# Nanobody substitutions against a Methylococcales rhodanese protein

Target, a rhodanese protein from Methylococcales (possibly a single domain of it): MIDVKEDFVLIDAHPTEEYNLAYIDGARHFGFQSNHLGNWEKDVAMPNNPTKEDYRAVLGSDKNKKIVIYCGLTKCGRSHNAASWAKKLGYTNLYRMPGGISAWIDAGYSYKTNLNK

Starting nanobody, numbered sequentially along the chain: EVQLQASGGGFVQPGGSLRLSCAASGSLGGVLFIGWFRQAPGKEREFVSAIIVGRNPESYYADSVKGRFTISRDNSKNTVYLQMNSLRAEDTATYYCAPLYNDYSSDDYDYWGQGTQVTVSS

Predicted complex (target, then binder):
Amino acid sequence: MIDVKEDFVLIDAHPTEEYNLAYIDGARHFGFQSNHLGNWEKDVAMPNNPTKEDYRAVLGSDKNKKIVIYCGLTKCGRSHNAASWAKKLGYTNLYRMPGGISAWIDAGYSYKTNLNK
Amino acid sequence: EVQLQASGGGFVQPGGSLRLSCAASGSLGGVLFIGWFRQAPGKEREFVSAIIVGRNPESYYADSVKGRFTISRDNSKNTVYLQMNSLRAEDTATYYCAPLYNDYSSDDYDYWGQGTQVTVSS
Repeated sequence: MIDVKEDFVLIDAHPTEEYNLAYIDGARHFGFQSNHLGNWEKDVAMPNNPTKEDYRAVLGSDKNKKIVIYCGLTKCGRSHNAASWAKKLGYTNLYRMPGGISAWIDAGYSYKTNLNK
Repeated sequence: EVQLQASGGGFVQPGGSLRLSCAASGSLGGVLFIGWFRQAPGKEREFVSAIIVGRNPESYYADSVKGRFTISRDNSKNTVYLQMNSLRAEDTATYYCAPLYNDYSSDDYDYWGQGTQVTVSS
């Protein structure tokens, strides 16, 4: 993702297994469960028990920067959960990507994988 | 809503082969990948292989199975296969297939069905 760090931050909200299969180039990864329970430990879908500060590091220090969050679909609960926690952490300029990565791939745009073919 | 059923497991000696089947019923709309996972007793479920649902199917593998396992899809039968060659004792597990899609959490293995047992032993 060329020169997008000043334009917006892109967050992939999938669990690690799904993120590794397919993600949008330049996306930062922080996975969330589909149901927003309001409990950090239950809402996060990441290994090694990351903290809210780990999520702040992914979101970035500028709480007014545009942040776009996606998962698989427009109604994906994971991106809602990610946005809800980002709002609790003081981030004010949050958007969800319509149709998620499924729409991205269906439109013929390229994606990245951390797995070998 | 898609329903996936894994089958084809069995008992095999080290170095042997098995072919697992994942039969899909219902709609595949909104499903990005169909994937194989496995879980041995006392261990966490791990990713094995996945294939993209769509026009240009691409296949992916965990490092531990690459070169030995091959995932494929038969669109006429709405079925995904996992060909497992050069099997080892550490491949012993219950194998599950699942839609890899945004609505599944780390706690949602209940949607995975019963799976199919693969046992590799002398």

All structures and effects on binding were predicted by computation, and none was measured in an experiment.

## Trial 1: S59N

For the S59N variant, predicted affinity stayed about level with that of the starting design, the initial reference. Ser59, in the binder's CDR2, only grazed target Asn116 and Lys117, and asparagine did the same. The larger polar side chain found no firm partner, and serine was kept.

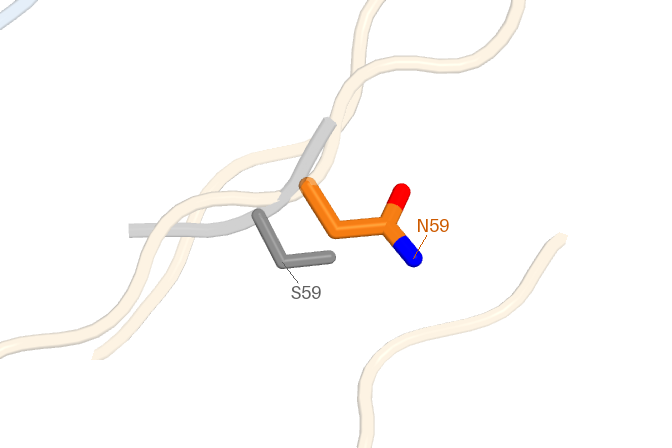
S59N, with no target residue near enough to draw; close-ups show the old side chain in gray, the new one in orange and target residues in blue. In every panel, a dashed line is a polar contact in that particular model; the description keeps to bonds found in a majority of the models.

## Trial 2: G54R

G54R was evaluated next, and the resulting nanobody was predicted to bind more tightly than the reference. Gly54 in CDR2 had made no lasting contact, whereas arginine formed a salt bridge with target Asp106. Binder Leu100 also gained packing against target Glu18. A long, positive side chain reaching an exposed helix carboxylate was the likeliest source of the gain. G54R became part of the reference.

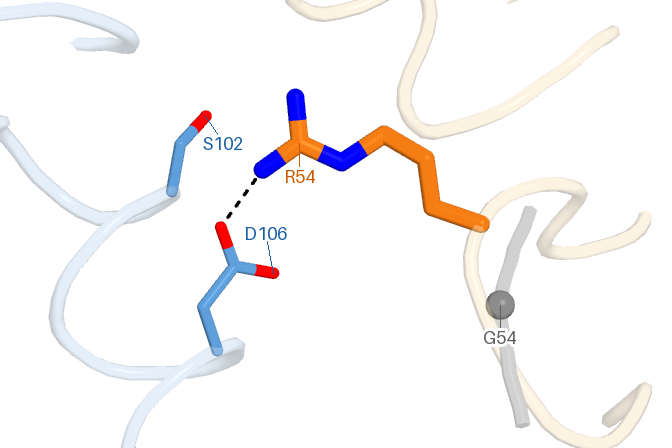
G54R with target Ser102 and Asp106.

## Trial 3: S59N

The modelled interface for S59N, now on the Arg54 background, was likely about as good as that of the reference. Once again, both serine and asparagine merely brushed target Asn116 and Lys117. The new arginine elsewhere in CDR2 had not given this position a role, and Ser59 stayed.

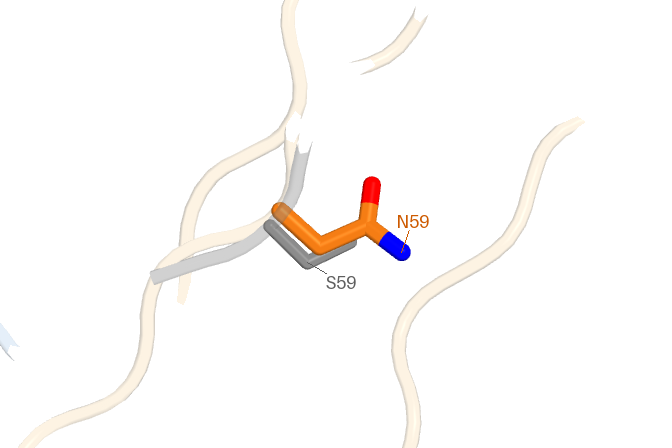
S59N, with no target residue close enough to be shown.

## Trial 4: E58G

For the E58G variant, predicted affinity fell. Glu58 in CDR2 had hydrogen-bonded to target Tyr111 and formed a salt bridge with target Lys117. The glycine variant could not be placed confidently on the target, so its contacts were unknown. Removing both polar links at once, and perhaps making the backbone more flexible, could account for the loss. Glu58 was retained.

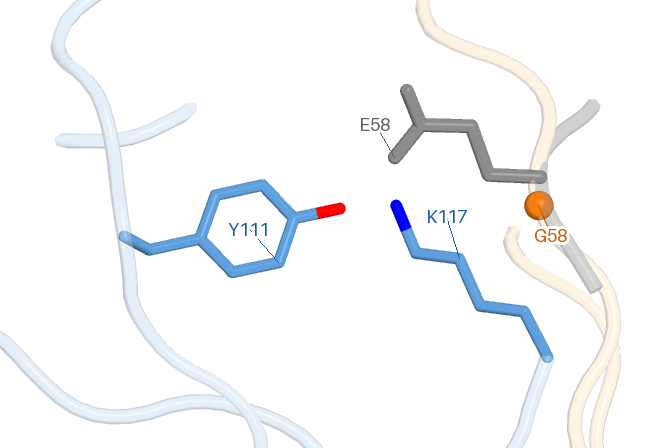
E58G with target Tyr111 and Lys117.

## Trial 5: F33L

With F33L, the nanobody was a looser binder than the reference in the prediction. Phe33 in CDR1 had rested against target Leu21 and Ala22, while leucine made no consistent contact. Neighbouring binder Leu32 picked up packing on target Ser102, but this did not compensate. Hydrophobicity alone seemed insufficient here, probably because leucine lacked the reach and flat face of the ring. Phe33 stayed.

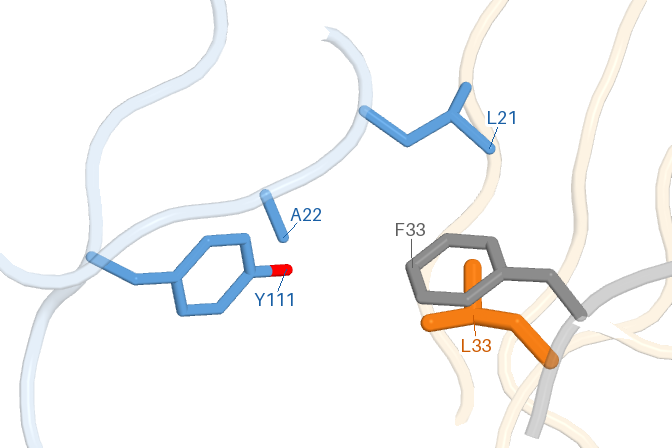
F33L with target Leu21, Ala22 and Tyr111.

## Trial 6: D107Y

The computed interface for D107Y was probably on a par with that of the reference. Asp107 in CDR3 had lain just within reach of target Gln33, Ser34 and Arg78. Tyrosine packed against target Glu18 and Arg78, but binder Leu100 lost its own contact with Glu18. One contact may simply have been traded for another, and the substitution was not adopted.

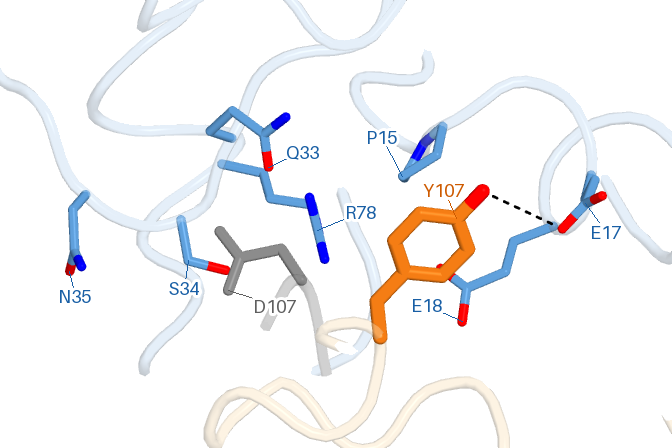
D107Y with nearby target residues, including Glu18, Gln33, Ser34 and Arg78.

## Trial 7: Y101E

Predicted affinity dropped for the Y101E variant. Tyr101 in CDR3 had packed against target His14, Glu18, Leu21 and Ile101. It had also hydrogen-bonded to Glu18 through its own backbone, and to the target backbone at Glu18 and Ala22.

Glutamate gave no reliable model of the complex. It removed the ring and would have brought a negative charge close to target Glu18, either of which could have hurt. The reference kept Tyr101.

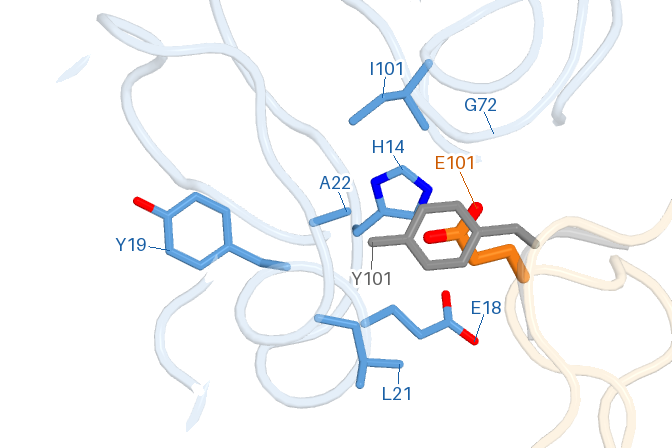
Y101E with surrounding target residues, including His14, Glu18, Leu21, Ala22 and Ile101.

## Trial 8: L32D

The L32D nanobody was expected to bind about as tightly as the reference. Leu32 in CDR1 had packed on target Ile105. Aspartate instead sat against target Ser102 and hydrogen-bonded to it. That helix offered a hydrophobic and a polar partner a turn apart, and either seemed to serve about equally well. Leucine was left in place.

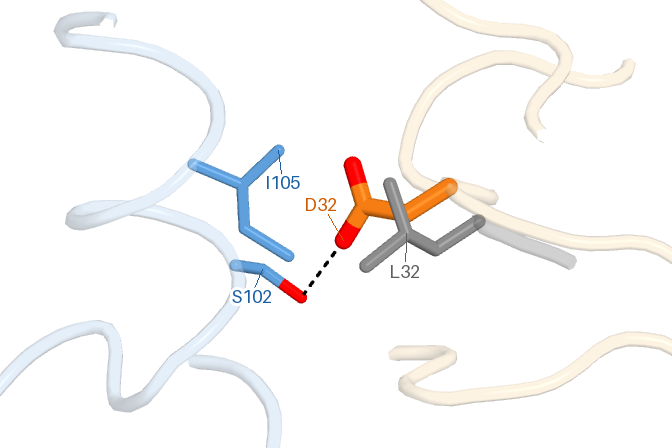
L32D with target Ser102 and Ile105.

## Trial 9: Y101D

For Y101D, the modelled interface was likely worse than that of the reference. Aspartate hydrogen-bonded to target Ser102, but lost the tyrosine's packing on target His14, Glu18, Leu21 and Ile101, along with its hydrogen bonds to Glu18 and Ala22. Both acids had now fared worse at this position, suggesting that a carboxylate was a poor replacement for a ring beside target Glu18. Y101D was dropped.

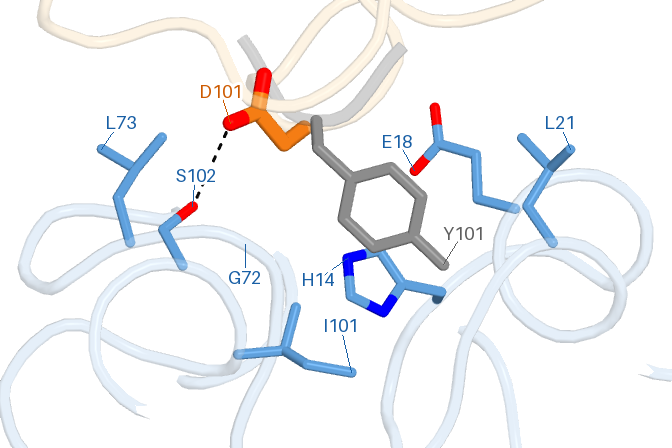
Y101D with nearby target residues, including His14, Glu18, Ile101 and Ser102.

## Trial 10: F33Y

For the F33Y variant, computed affinity declined. Tyrosine added only a hydroxyl to the ring that had packed on target Leu21 and Ala22, yet the variant had no trustworthy binding pose. There were thus no new contacts to explain the result. Taken with F33L, it hinted at a close-fitting, nonpolar site, and phenylalanine was kept.

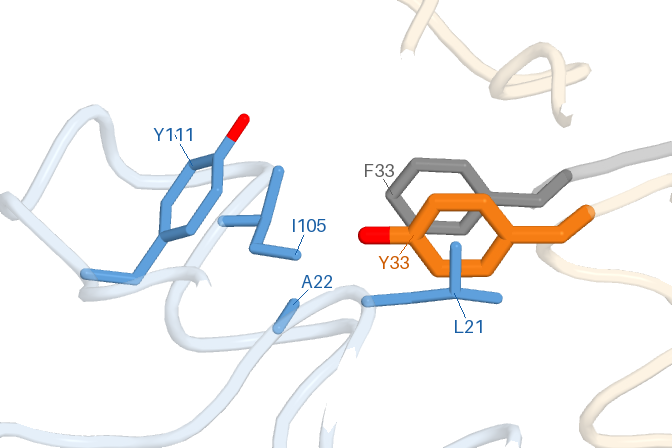
F33Y with target Leu21, Ala22, Ile105 and Tyr111.

## Trial 11: R55F

R55F gave a nanobody predicted to bind roughly as tightly as the reference. Arg55 in CDR2 had packed on target Ile105 and hydrogen-bonded to its backbone. Phenylalanine held no stable contact, and binder Glu58 also lost its hydrogen bond to target Tyr111. The contacts did not explain why these losses cost so little. Arg55 remained.

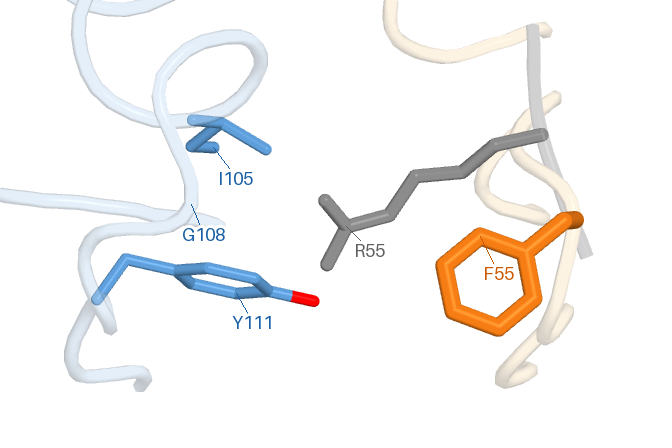
R55F with target Ile105, Gly108 and Tyr111.

## Trial 12: L100P

The predicted interface for L100P was likely poorer than that of the reference. Leu100 in CDR3 had packed against target Glu18, and the proline variant could not be positioned with confidence. Proline restricts the backbone and lacks an amide hydrogen, so it may have distorted the loop next to binder Tyr101 as well as removing the leucine's packing. Leu100 was retained.

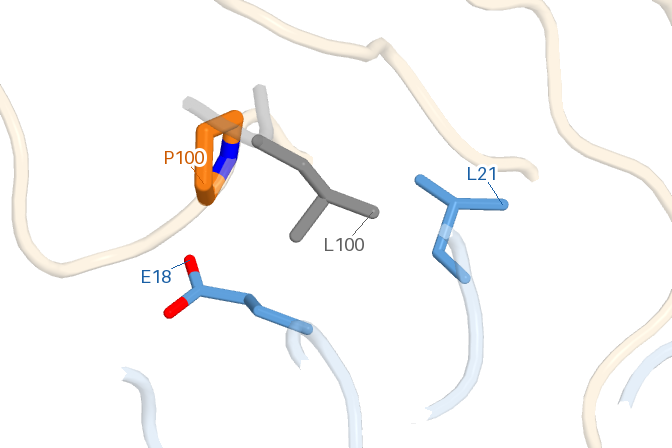
L100P with target Glu18 and Leu21.

## Trial 13: Y101H

For the Y101H variant, predicted affinity rose by a large margin. Histidine kept the packing on target His14 and Glu18 and the backbone-mediated hydrogen bonds with Glu18. It added a hydrogen bond to target His14 and packed on Ala22. It gave up the tyrosine's packing on target Leu21 and Ile101 and its bond to the Ala22 backbone, while binder Glu58 lost its salt bridge with target Lys117.

A compact ring with hydrogen-bonding nitrogens appeared to suit this partly polar site. Unlike the two acids, histidine preserved ring packing and brought no negative charge toward Glu18. Y101H joined G54R in the reference.

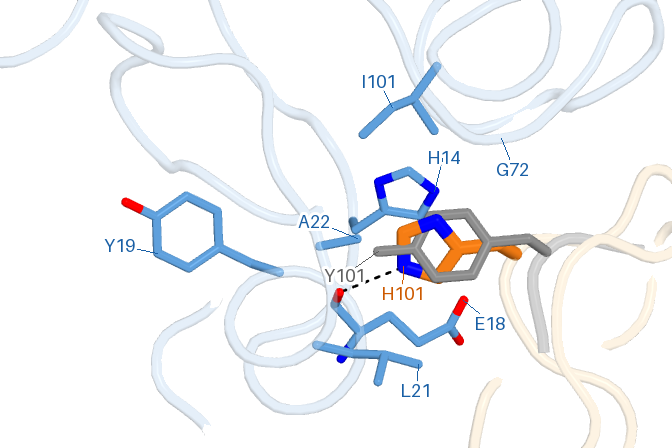
Y101H with surrounding target residues, including His14, Glu18, Leu21 and Ala22.

## Trial 14: Y109K

With Y109K, the nanobody was modelled as binding about as tightly as the reference. Neither tyrosine nor lysine at this CDR3 position stayed in contact with the target, which probably explained why such different side chains fared alike. The salt bridge between binder Glu58 and target Lys117 reappeared without a clear benefit. Tyr109 was kept.

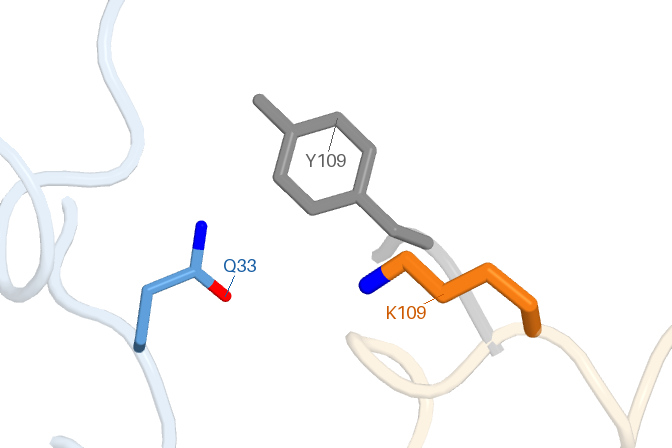
Y109K with target Gln33.

## Trial 15: F33Y

The computed interface for F33Y, this time on the His101 background, was likely far worse than that of the reference. Tyrosine still packed on target Leu21 and Ala22, and binder Phe47 gained contact with Leu21. However, framework Tyr60 of the binder lost its packing on target Leu21 and Tyr111, as well as its hydrogen bond to Tyr111.

Accommodating the hydroxyl may have shifted the surrounding interface at Tyr60's expense. Tyrosine had now fared worse on both backgrounds, and Phe33 stayed.

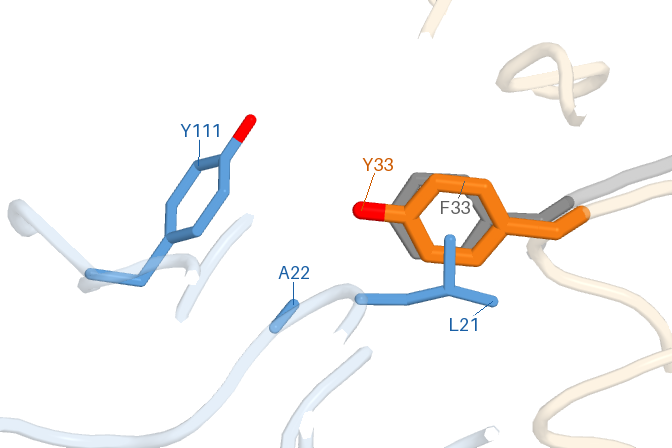
F33Y with target Leu21, Ala22 and Tyr111.

## Trial 16: A50W

Predicted affinity fell steeply for the A50W variant. Ala50 in CDR2 had packed on target Leu21. Tryptophan did too, but binder Phe33 and Tyr60 both lost contact with Leu21, and Tyr60 also came away from target Leu115.

New contacts formed elsewhere: binder Phe33 met target Ile105, and binder His101 and Asp103 hydrogen-bonded to the target backbone at Ala22 and Gly77, respectively. These did not make up the loss. The bulky indole probably crowded its neighbours off Leu21, and alanine was retained.

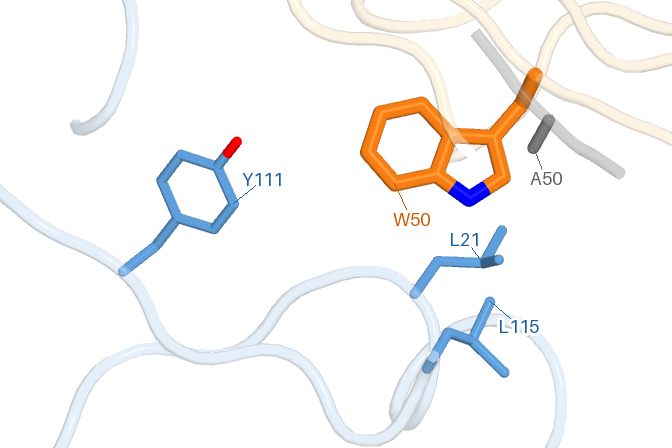
A50W with target Leu21, Tyr111 and Leu115.

## Trial 17: Y104F

Y104F produced a nanobody whose expected binding was about as tight as that of the reference. Neither ring at this CDR3 position made a persistent target contact, so removing the hydroxyl apparently mattered little. Binder Asp107 gained a salt bridge with target Arg78, though without a clear overall improvement. The reference was unchanged.

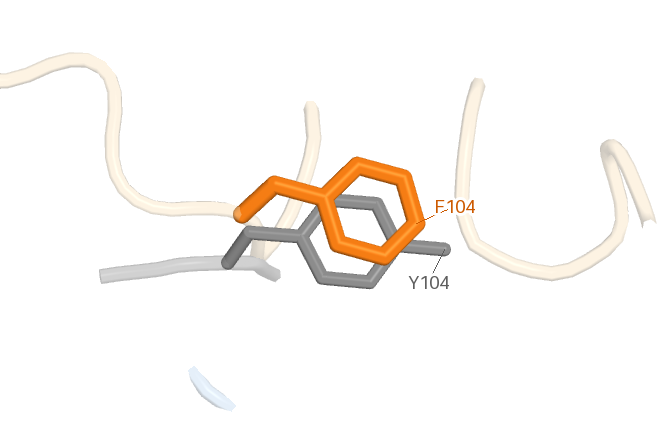
Y104F, with no target residue near enough to appear.

## Trial 18: I52R

The modelled interface for I52R was likely better than that of the reference. Ile52 in CDR2 had only skimmed target Ile105. Arginine hydrogen-bonded to target Tyr111, while binder Glu58 lost its bond to that residue. In addition, binder Phe37 gained packing on target Glu17, and binder Arg55 hydrogen-bonded to the backbone of target Asp106.

The long polar side chain seemed to make better use of this position than isoleucine, although the gain may have come partly from those accompanying adjustments. I52R was carried into the reference.

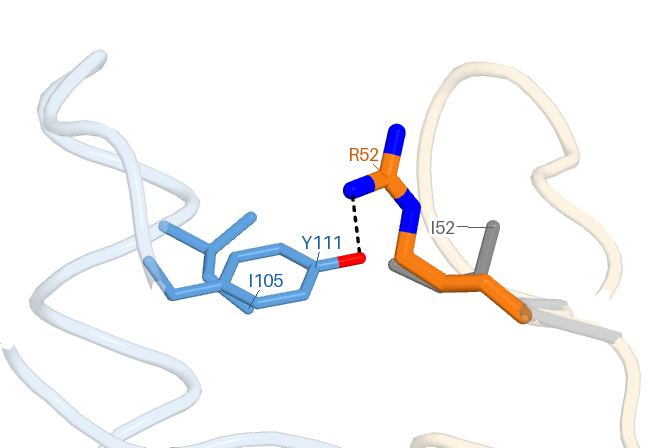
I52R with target Ile105 and Tyr111.

## Trial 19: S106Y

For the S106Y variant, predicted affinity held about level. Ser106 in CDR3 had made only marginal contact with target Arg78. Tyrosine packed on target Pro15 and Glu18 and hydrogen-bonded to Glu18, while binder His101 gained packing on target Ile101. Why these additions brought no clear gain was not apparent from the contacts. Serine was kept.

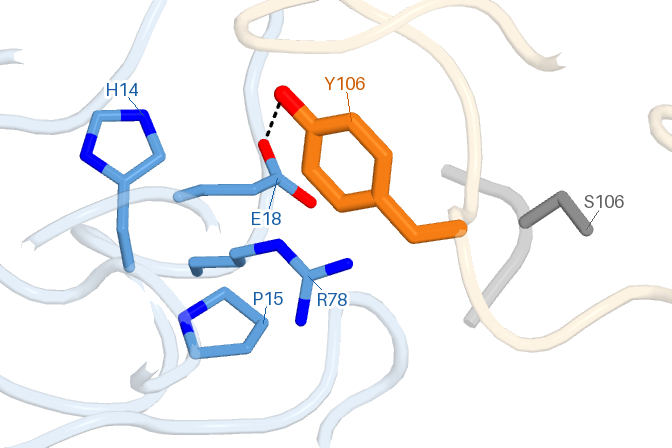
S106Y with target His14, Pro15, Glu18 and Arg78, the old binder overlaid on the new pose.

## The final design

The best design overall combined I52R, G54R and Y101H. It was predicted to bind far better than the starting nanobody, and its interface was modelled with confidence.

Final sequence: EVQLQASGGGFVQPGGSLRLSCAASGSLGGVLFIGWFRQAPGKEREFVSAIRVRRNPESYYADSVKGRFTISRDNSKNTVYLQMNSLRAEDTATYYCAPLHNDYSSDDYDYWGQGTQVTVSS

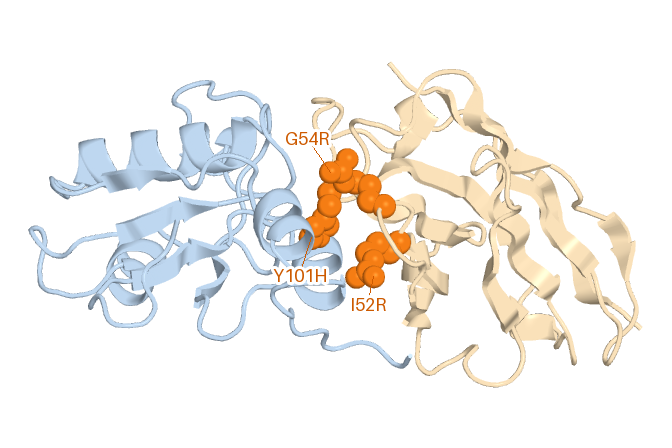
The whole final complex, with the target in pale blue, the binder in pale orange and the side chains that differ from the start as orange spheres.

## What the predictions favored for this target

The predictions favored a snug hydrophobic cluster around target Leu21, formed by binder Phe33, Ala50, Tyr60 and Leu100. Position 33 did best with phenylalanine and position 50 with the small alanine. Next to this cluster, position 101 called for a ring, preferably histidine, which could pack on target Glu18 and hydrogen-bond to target His14.

In CDR2, long positive side chains were favored at position 54, which paired with target Asp106, and at position 52, which bonded to target Tyr111. Glutamate was preferred to glycine at position 58, near target Lys117.

Other contacts in the final model came from positions that were never varied. On the framework, binder Phe47, Tyr60, Tyr61, Asp63 and Lys66 held the target's tail between Tyr111 and Lys117, while Phe37 and Arg45 met target Glu17. Binder Asp103 engaged the target loop from Leu73 to Lys75.

The models argued against acids at binder position 101, proline at 100, glycine at 58, leucine or tyrosine at 33, and tryptophan at 50. The substitutions tried at 32, 55, 59, 104, 106, 107 and 109 made little predicted difference, even when they added contacts. Overall, the predictions favored leaving the packing around target Leu21 intact and adding well-matched polar partners around it.